Designing a Minibinder Against an Acidobacteriota Capsid Protein

The target is a capsid protein from Acidobacteriota, or possibly one domain of it. The site is a short strand, available for backbone pairing, together with the loops around it.

Target sequence: MPGKSQTHTDAVLNLLRGTTVNGISPFVGLFSAAPANDAGAGTELAGNGYQRQAATFGAPATDTGNVRKISNTSNISFGPSSSAWLQAVAFGIFDAETSGALLYWDVLPTPKTVEQDDYGQFAPGSLVVKED

Starting binder, 63 residues: ETYRELAEEFLEELREEFPDSEIVMEYDPDEDAYVFYSDDDDDDGDYYIEYFDDGGFLLRKRR

The predicted pose of the binder on its target:
């Protein structure tokens, strides 16, 4: 089940109070230990050529069961790895390339290890964010 | 809808992007992944693609 941070959830709730919510420049990060729903930050990959990658999402669309979604419109490429990264088991969406706040996370259906000189990729449409 | 159909669509996209390459697709049952590479004799490309059923893929260096 995907997770949302308090930062993201509060922004959405504040919208109902008439507070303007500013857009972000989203960056995708990878985790070797997924964030938890209630408090855990998870363990983000670090070093060896890993860094968060900017993402571009399309307009909201309907998914099965009237769930609303957005997905990446272009390929998202991580790497090259200069030495094998820890296995990525989850992704997260941050509001900055470094530091910043984690807003949304979900598990990767197939965990992936980016070995030395390899790249990890999300094909267009494969990184999905859902609201139901 | 099927995993094979998704992989075949990805093959078509690769062939459109790289029309001068002879791109082939093979299924690897040990990894449950489709593997894409150029089958050109004089291709000195260092990489191949390992594509998974979640639409993610690894661009992997040949040894």
């Amino acid at each position: 089940m995907p997770g949302k941070s308090q930062t993201h959830t509060d922004a959405v709730l504040n919208l109902l109070r008439g507070t303007t919510v500013n857009g972000i420049s989203p960056f995708v990060g990878l985790f070797s230990a997924a964030p938890a729903n209630d408090a855990g930050a998870g363990t983000e990959l670090a070093g060896n050529g890993y860094q968060r990658q900017a993402a571009t999402f399309g307009a909201p669309a309907t998914d099965t069961g009237n769930v609303r979604k957005i997905s990446n419109t272009s390929n998202i490429s991580f790497g090259p790895s200069s030495s094998a990264w820890l296995q990525a088991v989850a992704f997260g969406i941050f509001d900055a390339e470094t530091s910043g706040a984690l807003l949304y996370w979900d598990v990767l259906p197939t965990p992936k290890t980016v070995e030395q000189d390899d790249y990890g990729q999300f094909a267009p449409g494969s990184l999905v964010v859902k609201e139901d | 809808e099927t995993y094979r159909e998704l992989a075949e669509e990805f093959l078509e996209e690769l062939r459109e992007e790289f029309p001068d390459s002879e791109i082939v697709m093979e299924y690897d049952p040990d990894e449950d992944a489709y593997v894409f590479y150029s089958d050109d004799d004089d291709d000195d490309g260092d990489y191949y693609i390992e594509y998974f059923d979640d639409g993610g893929f690894l661009l992997r260096k040949r040894r």

The binder's fourth strand pairs with the target strand that runs from Asp118 to Phe122. Below, residues numbered up to 63 are the binder's, and those with higher numbers are the target's. Every verdict on binding comes from a computed assessment of a predicted structure, and nothing here is measured.

1. What does Leu58Gln/Leu59Ala do to the starting design? Leu58 rests against the target's Lys112, while Leu59 meets Tyr119 through both its side chain and a backbone hydrogen bond. Prediction: The candidate ranks far worse, and its placement on the target is uncertain. Lost hydrophobic packing is a plausible cause, though either replacement could be responsible.

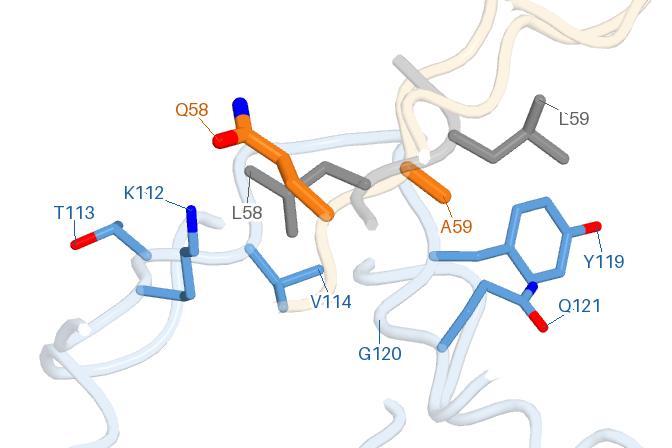
Leu58Gln/Leu59Ala near Lys112 and Tyr119, with old side chains in gray, new ones in orange and target residues in blue. Each close-up shows one of several predicted models, with close polar atoms joined by dashes; only those that persist from model to model count as bonds in the text.

2. Can a smaller hydrophobic group serve, as in Phe57Val? Phe57 lies across the target's Gln121 and Ala123 and pairs its backbone with Gln121. Prediction: Computed binding is greatly reduced, with no reliable bound structure. Valine suits strands but probably cannot cover the surface that a ring reaches.

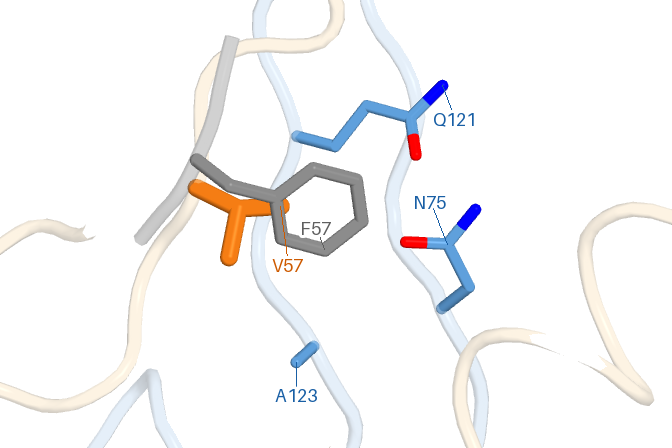
Phe57Val beside target residues Asn75, Gln121 and Ala123.

3. How does Phe52Tyr/Asp54His fare? Phe52 contacts Thr110 and Lys112 in a target loop. Asp54 touches Pro109, hydrogen-bonds to the Thr110 backbone and forms a salt bridge with Lys112. Prediction: The pair is computed to be strongly unfavorable, and no convincing complex emerges. Histidine lacks the negative charge that complements Lys112, a likely cost, although tyrosine's added hydroxyl may also matter.

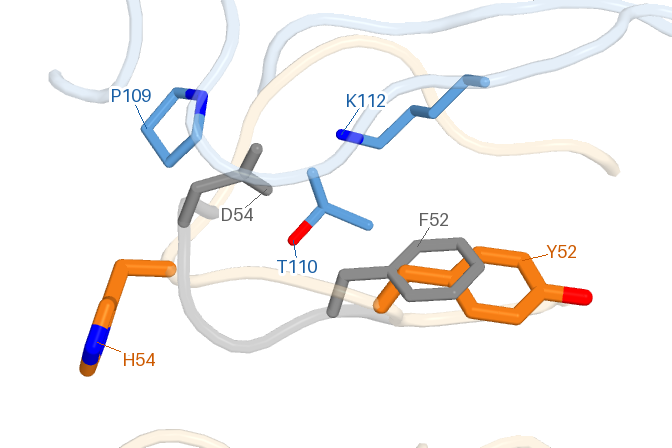
Phe52Tyr/Asp54His laid onto the earlier pose, with target residues Pro109, Thr110 and Lys112.

4. What happens when Gly56Gln adds a side chain to the pairing strand? Gly56 only grazes the target's Lys112, Gln121 and Ser126. Prediction: This candidate ranks better and becomes the best design so far. Gln56 hydrogen-bonds to Lys112 and rests against Phe122, which suggests that a polar side chain can use space that glycine leaves empty.

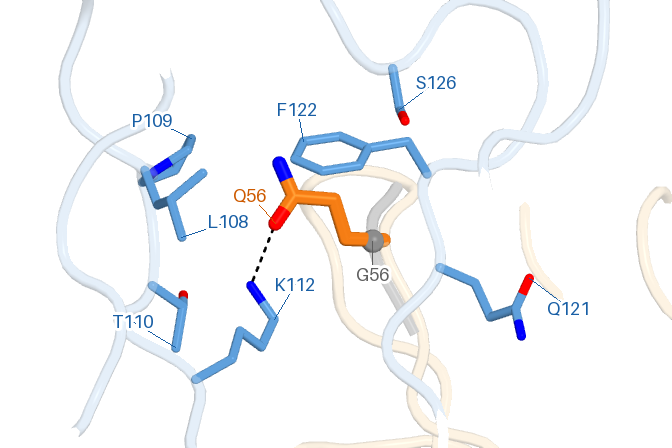
Gly56Gln among target residues Lys112, Gln121, Phe122 and Ser126.

5. What if Phe52Asn/Leu59Phe removes one ring and adds another? Phe52 lies against Thr110 and Lys112, and Leu59 pairs with Tyr119. Prediction: Modelled binding is sharply reduced, and the binder cannot be placed reliably. Small, polar asparagine may give up the packing against the loop, but its effect is not separated from that of Phe59.

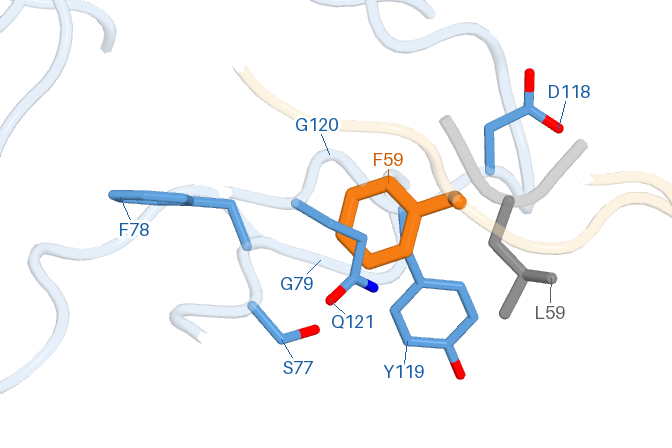
Leu59Phe laid onto the earlier pose, near target residues Phe78, Tyr119 and Gln121.

6. Where does Ser38Asp/Gln56Gly land? Ser38 has no lasting target contact, while Gln56 engages Lys112 and Phe122. Prediction: It ranks about the same, so the Gln56 design stays. Glycine again makes only glancing contact. Either Asp38 offsets the loss, or the glutamine contacts matter less than they first appear to.

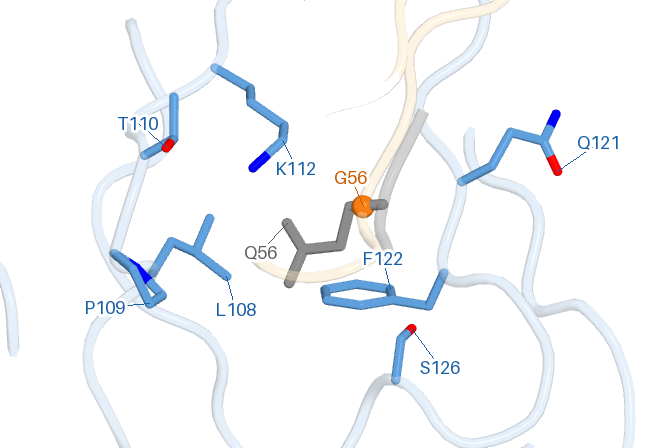
Gln56Gly with target residues Lys112, Phe122 and Ser126.

7. What does a larger ring bring in Phe57Trp? The phenylalanine covers the target's Gln121 and Ala123. Prediction: In this background, the replacement is computed to be highly unfavorable. There is no dependable bound structure, so contacts cannot tell us why.

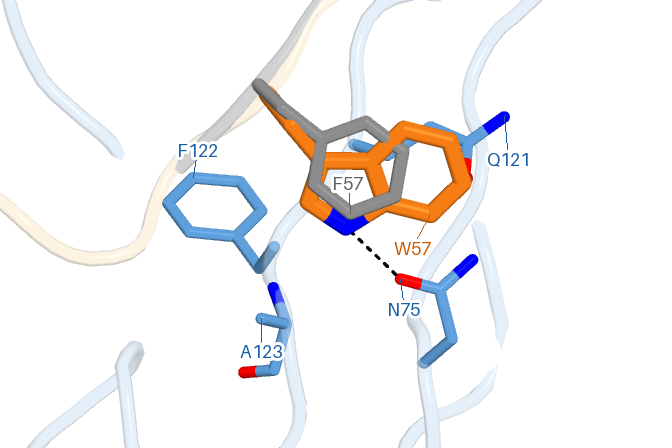
Phe57Trp near target residues Asn75, Gln121 and Ala123.

8. How does the interface respond to Arg60Gln? Arg60 leans on the target's Asp118 and forms a salt bridge with it. Prediction: The candidate ranks far worse and has no well-defined docking position. Glutamine is shorter and neutral, so arginine's reach, its positive charge or both probably count beside this acidic patch.

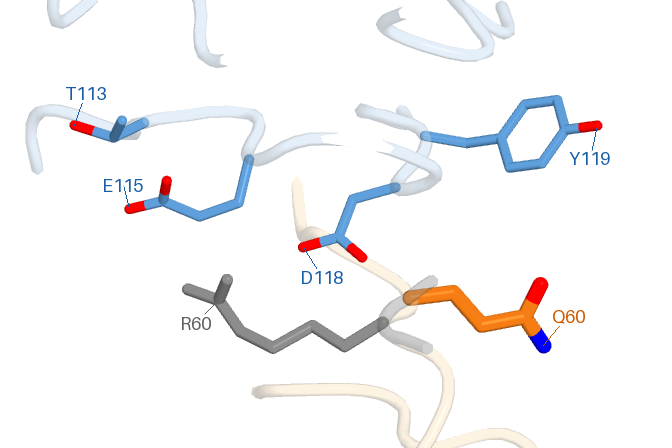
Arg60Gln laid onto the earlier pose, with target residues Glu115, Asp118 and Tyr119.

9. What comes of changing two neighbors with Gln56Thr/Phe57Tyr? Gln56 contacts Lys112 and Phe122, and Phe57 contacts Gln121 and Ala123. Prediction: Computed binding is improved, and both replacements are carried forward. Thr56 keeps glutamine's contacts, while Tyr57 keeps phenylalanine's and adds packing and a hydrogen bond with the target's Asn75. That added reach may help, as may threonine's preference for strands.

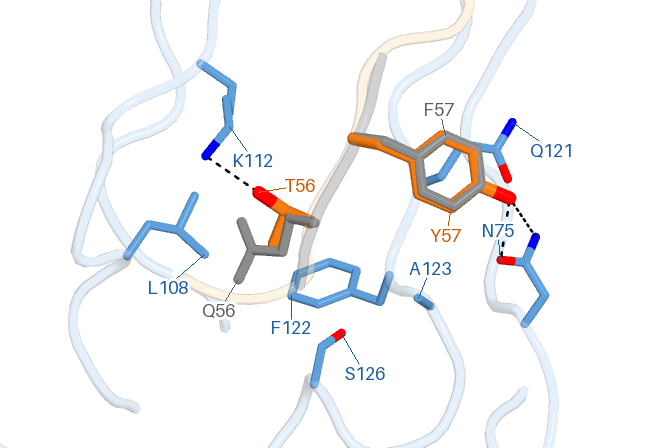
Gln56Thr/Phe57Tyr with target residues Asn75, Lys112, Gln121, Phe122 and Ala123.

10. What should we expect from Phe10Tyr/Asp54Phe/Leu58Glu/Lys61Glu? Phe10 makes no consistent contact, Asp54 holds the loop from Pro109 to Lys112, and Leu58 touches Lys112. Lys61 forms a salt bridge with Asp117 and a backbone hydrogen bond to Asp118. Prediction: The set ranks far worse, with no trustworthy complex. Removing the charge partners of Lys112 and Asp117 and putting glutamate beside target aspartates could all contribute.

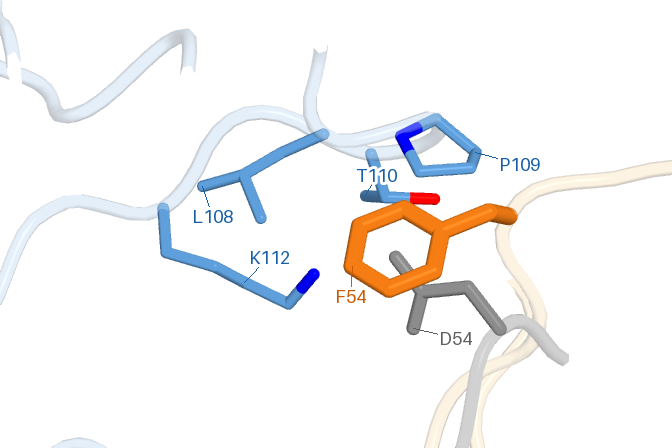
Asp54Phe laid onto the earlier pose, beside target residues Pro109, Thr110 and Lys112.

11. Does Asp43Glu/Glu50Thr make a difference? Neither original residue is in regular contact with the target. Prediction: The pair is computed to be favorable, giving a new best design so far. Neither new residue engages the target, and elsewhere Leu58 loses its packing against Lys112 and Arg60 its salt bridge with Asp118. The contacts do not explain the gain.

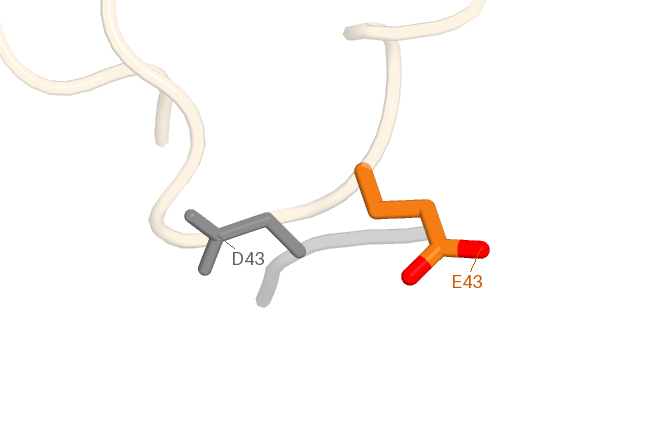
Asp43Glu with the old binder laid onto the new pose and no target residue close enough to draw.

12. How about Phe10Ile/Tyr47Arg/Phe52Leu/Asp54Asn? Phe10 brushes Ala123, while Tyr47 hydrogen-bonds to the Asp117 backbone and lies against Tyr119. Phe52 and Asp54 both contact Thr110 and Lys112. Prediction: Expected binding is greatly reduced, and the bound arrangement is unresolved. Losing aromatic surface and the charge facing Lys112 may be the reason, but no single replacement can be blamed.

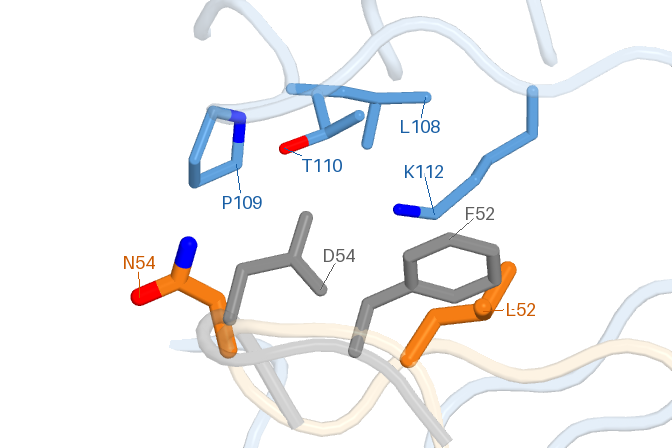
Phe52Leu/Asp54Asn near target residues Pro109, Thr110 and Lys112.

13. What follows from Asp39Tyr/Tyr57Trp? Asp39 sits in a loop with no stable target contact. Tyr57 touches Asn75, Gln121 and Ala123. Prediction: Modelled binding is essentially unchanged, and neither replacement is kept. Trp57 reproduces tyrosine's contacts, including the hydrogen bond to Asn75. The contrast with candidate 7 suggests that tolerance for tryptophan depends on the rest of the binder, perhaps on the neighboring Thr56.

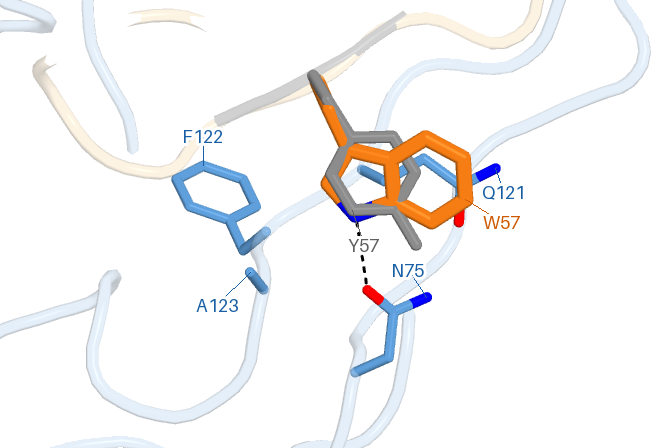
Tyr57Trp with target residues Asn75, Gln121 and Ala123.

14. And with a different partner, in Ser38Asp/Tyr57Trp? Ser38 does not engage the target, and Tyr57 still spans Asn75, Gln121 and Ala123. Prediction: This candidate ranks about level with the best design so far, which stays. Trp57 again preserves the contacts, so the two rings appear interchangeable here.

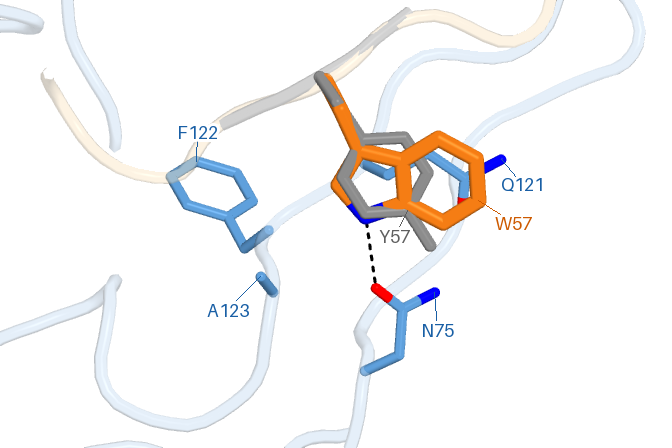
Tyr57Trp beside target residues Asn75, Gln121, Phe122 and Ala123.

15. Where does Asp53Tyr/Tyr57Phe/Leu58Phe/Leu59Ala rank? Asp53 skims Thr110, Tyr57 hydrogen-bonds to Asn75, Leu58 sits loosely between the Lys112 loop and the target strand, and Leu59 lies against Tyr119. Prediction: It ranks far worse and yields no credible complex. Phe57 lacks the hydroxyl for Asn75, Phe58 may crowd its space, and Ala59 offers little to Tyr119, so several causes are possible.

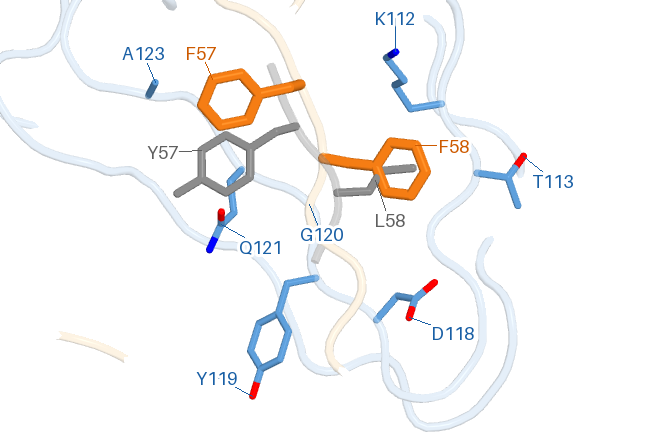
Tyr57Phe/Leu58Phe with target residues Lys112, Tyr119, Gln121 and Ala123.

16. Does the added hydroxyl of Phe18Tyr matter? Phe18 lies in a binder loop without persistent target contact. Prediction: Computed binding is about unchanged, and Phe18 is retained. Tyr18 does not engage the target either, so its hydroxyl probably has no partner there.

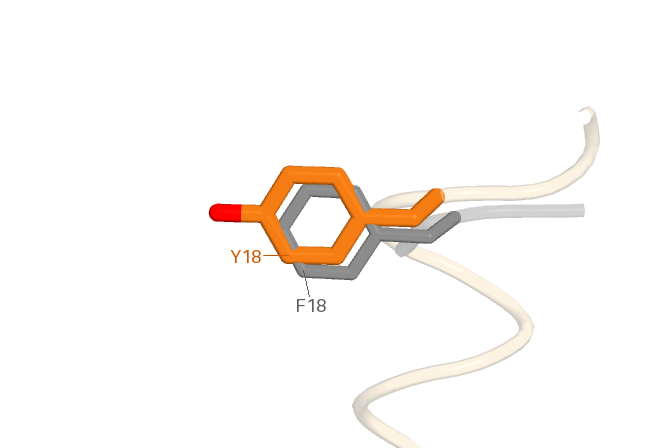
Phe18Tyr, with no target residue near enough to show.

17. What is the effect of Leu59Phe/Lys61Arg? Leu59 pairs with and rests on Tyr119, while Lys61 touches Asp117 and makes a backbone hydrogen bond to Asp118. Prediction: The pair is computed to be unfavorable and is dropped. Those contacts all persist, and Arg61 even forms a salt bridge with Asp117, so the contacts leave the decline unexplained.

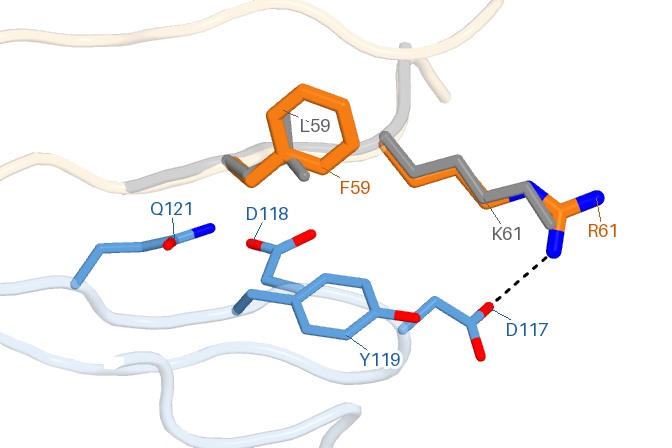
Leu59Phe/Lys61Arg near target residues Asp117, Asp118 and Tyr119.

18. How does the pairing strand take Gly55His/Leu58Phe? The Gly55 backbone hydrogen-bonds to Ala123 and Ser126, and Leu58 has only light contact around Lys112 and Tyr119. Prediction: Modelled binding is reduced by a wide margin, with no clear placement. Position 55 may need glycine's small size or backbone freedom, or the ring at 58 may be too bulky.

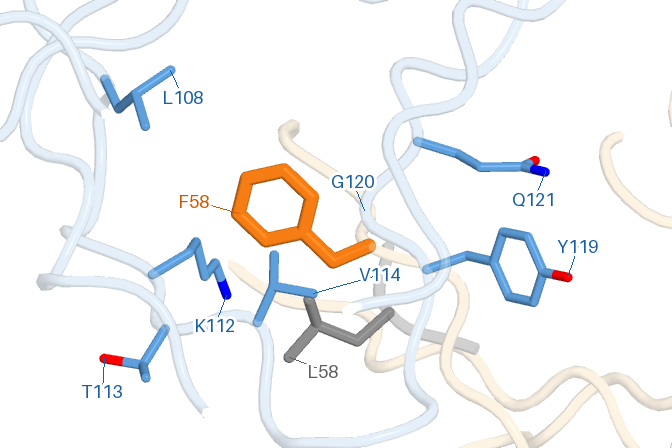
Leu58Phe among target residues Lys112, Val114, Tyr119 and Gly120.

19. What results from Leu6Arg/Glu16Lys/Phe36Leu/Tyr57Trp? Leu6 and Glu16 in the helix and Phe36 in the second strand have no sustained target contact, while Tyr57 meets Asn75, Gln121 and Ala123. Prediction: The candidate ranks better, and all four replacements are kept. Trp57 holds the same contacts, the other three still make no steady ones, and binder Phe10 now settles against Ala123. Since tryptophan brings no gain in candidates 13 and 14, the other replacements may help by shifting the helix, though none is tested alone.

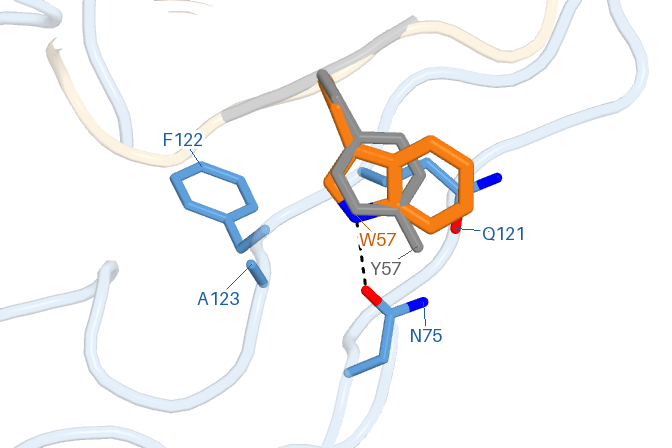
Tyr57Trp near target residues Asn75, Gln121 and Ala123.

Candidate 19 is the best design overall. It carries Leu6Arg/Glu16Lys/Phe36Leu/Asp43Glu/Glu50Thr/Gly56Thr/Phe57Trp, ranks far better than the start and has a confidently predicted interface.

Final sequence: ETYRERAEEFLEELRKEFPDSEIVMEYDPDEDAYVLYSDDDDEDGDYYITYFDDGTWLLRKRR

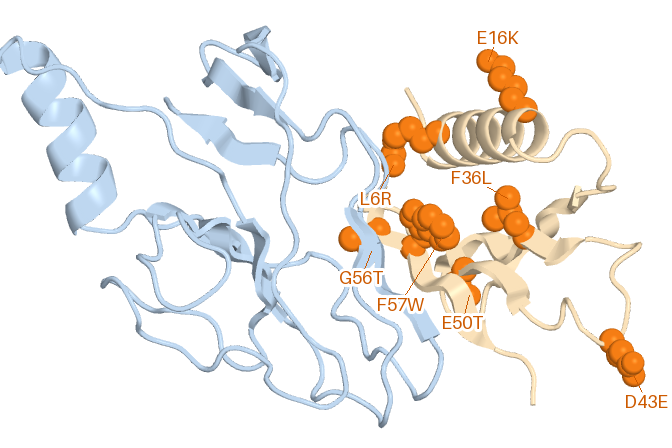
The whole final complex, with the target in pale blue, the binder in pale orange and side chains that differ from the start as orange spheres.

What, then, does this target want? The predictions favor a binder strand whose backbone pairs with the target's Ala123, Gln121 and Tyr119 through positions 55, 57 and 59. Along it, they favor glycine at 55, a polar residue such as threonine at 56 to meet Lys112 and Phe122, and leucines at 58 and 59. Position 57 does best with an aromatic ring that can also hydrogen-bond to Asn75: tyrosine or, in a suitable background, tryptophan.

On the flanks, the predictions favor Phe52 and a negative Asp54 against the target's Lys112 loop, with Tyr47, Arg60 and Lys61 toward the acidic Asp117 and Asp118. Phe10 adds packing against Ala123. The clearest things to avoid are shrinking position 57 to valine and exchanging Arg60 for glutamine, each tested alone. Replacements at 47, 52, 54, 55, 58, 59 and 61 are disfavored too, but are only tested in combinations. Positions outside the interface are also worth exploring, since they can improve predicted binding without making a contact of their own.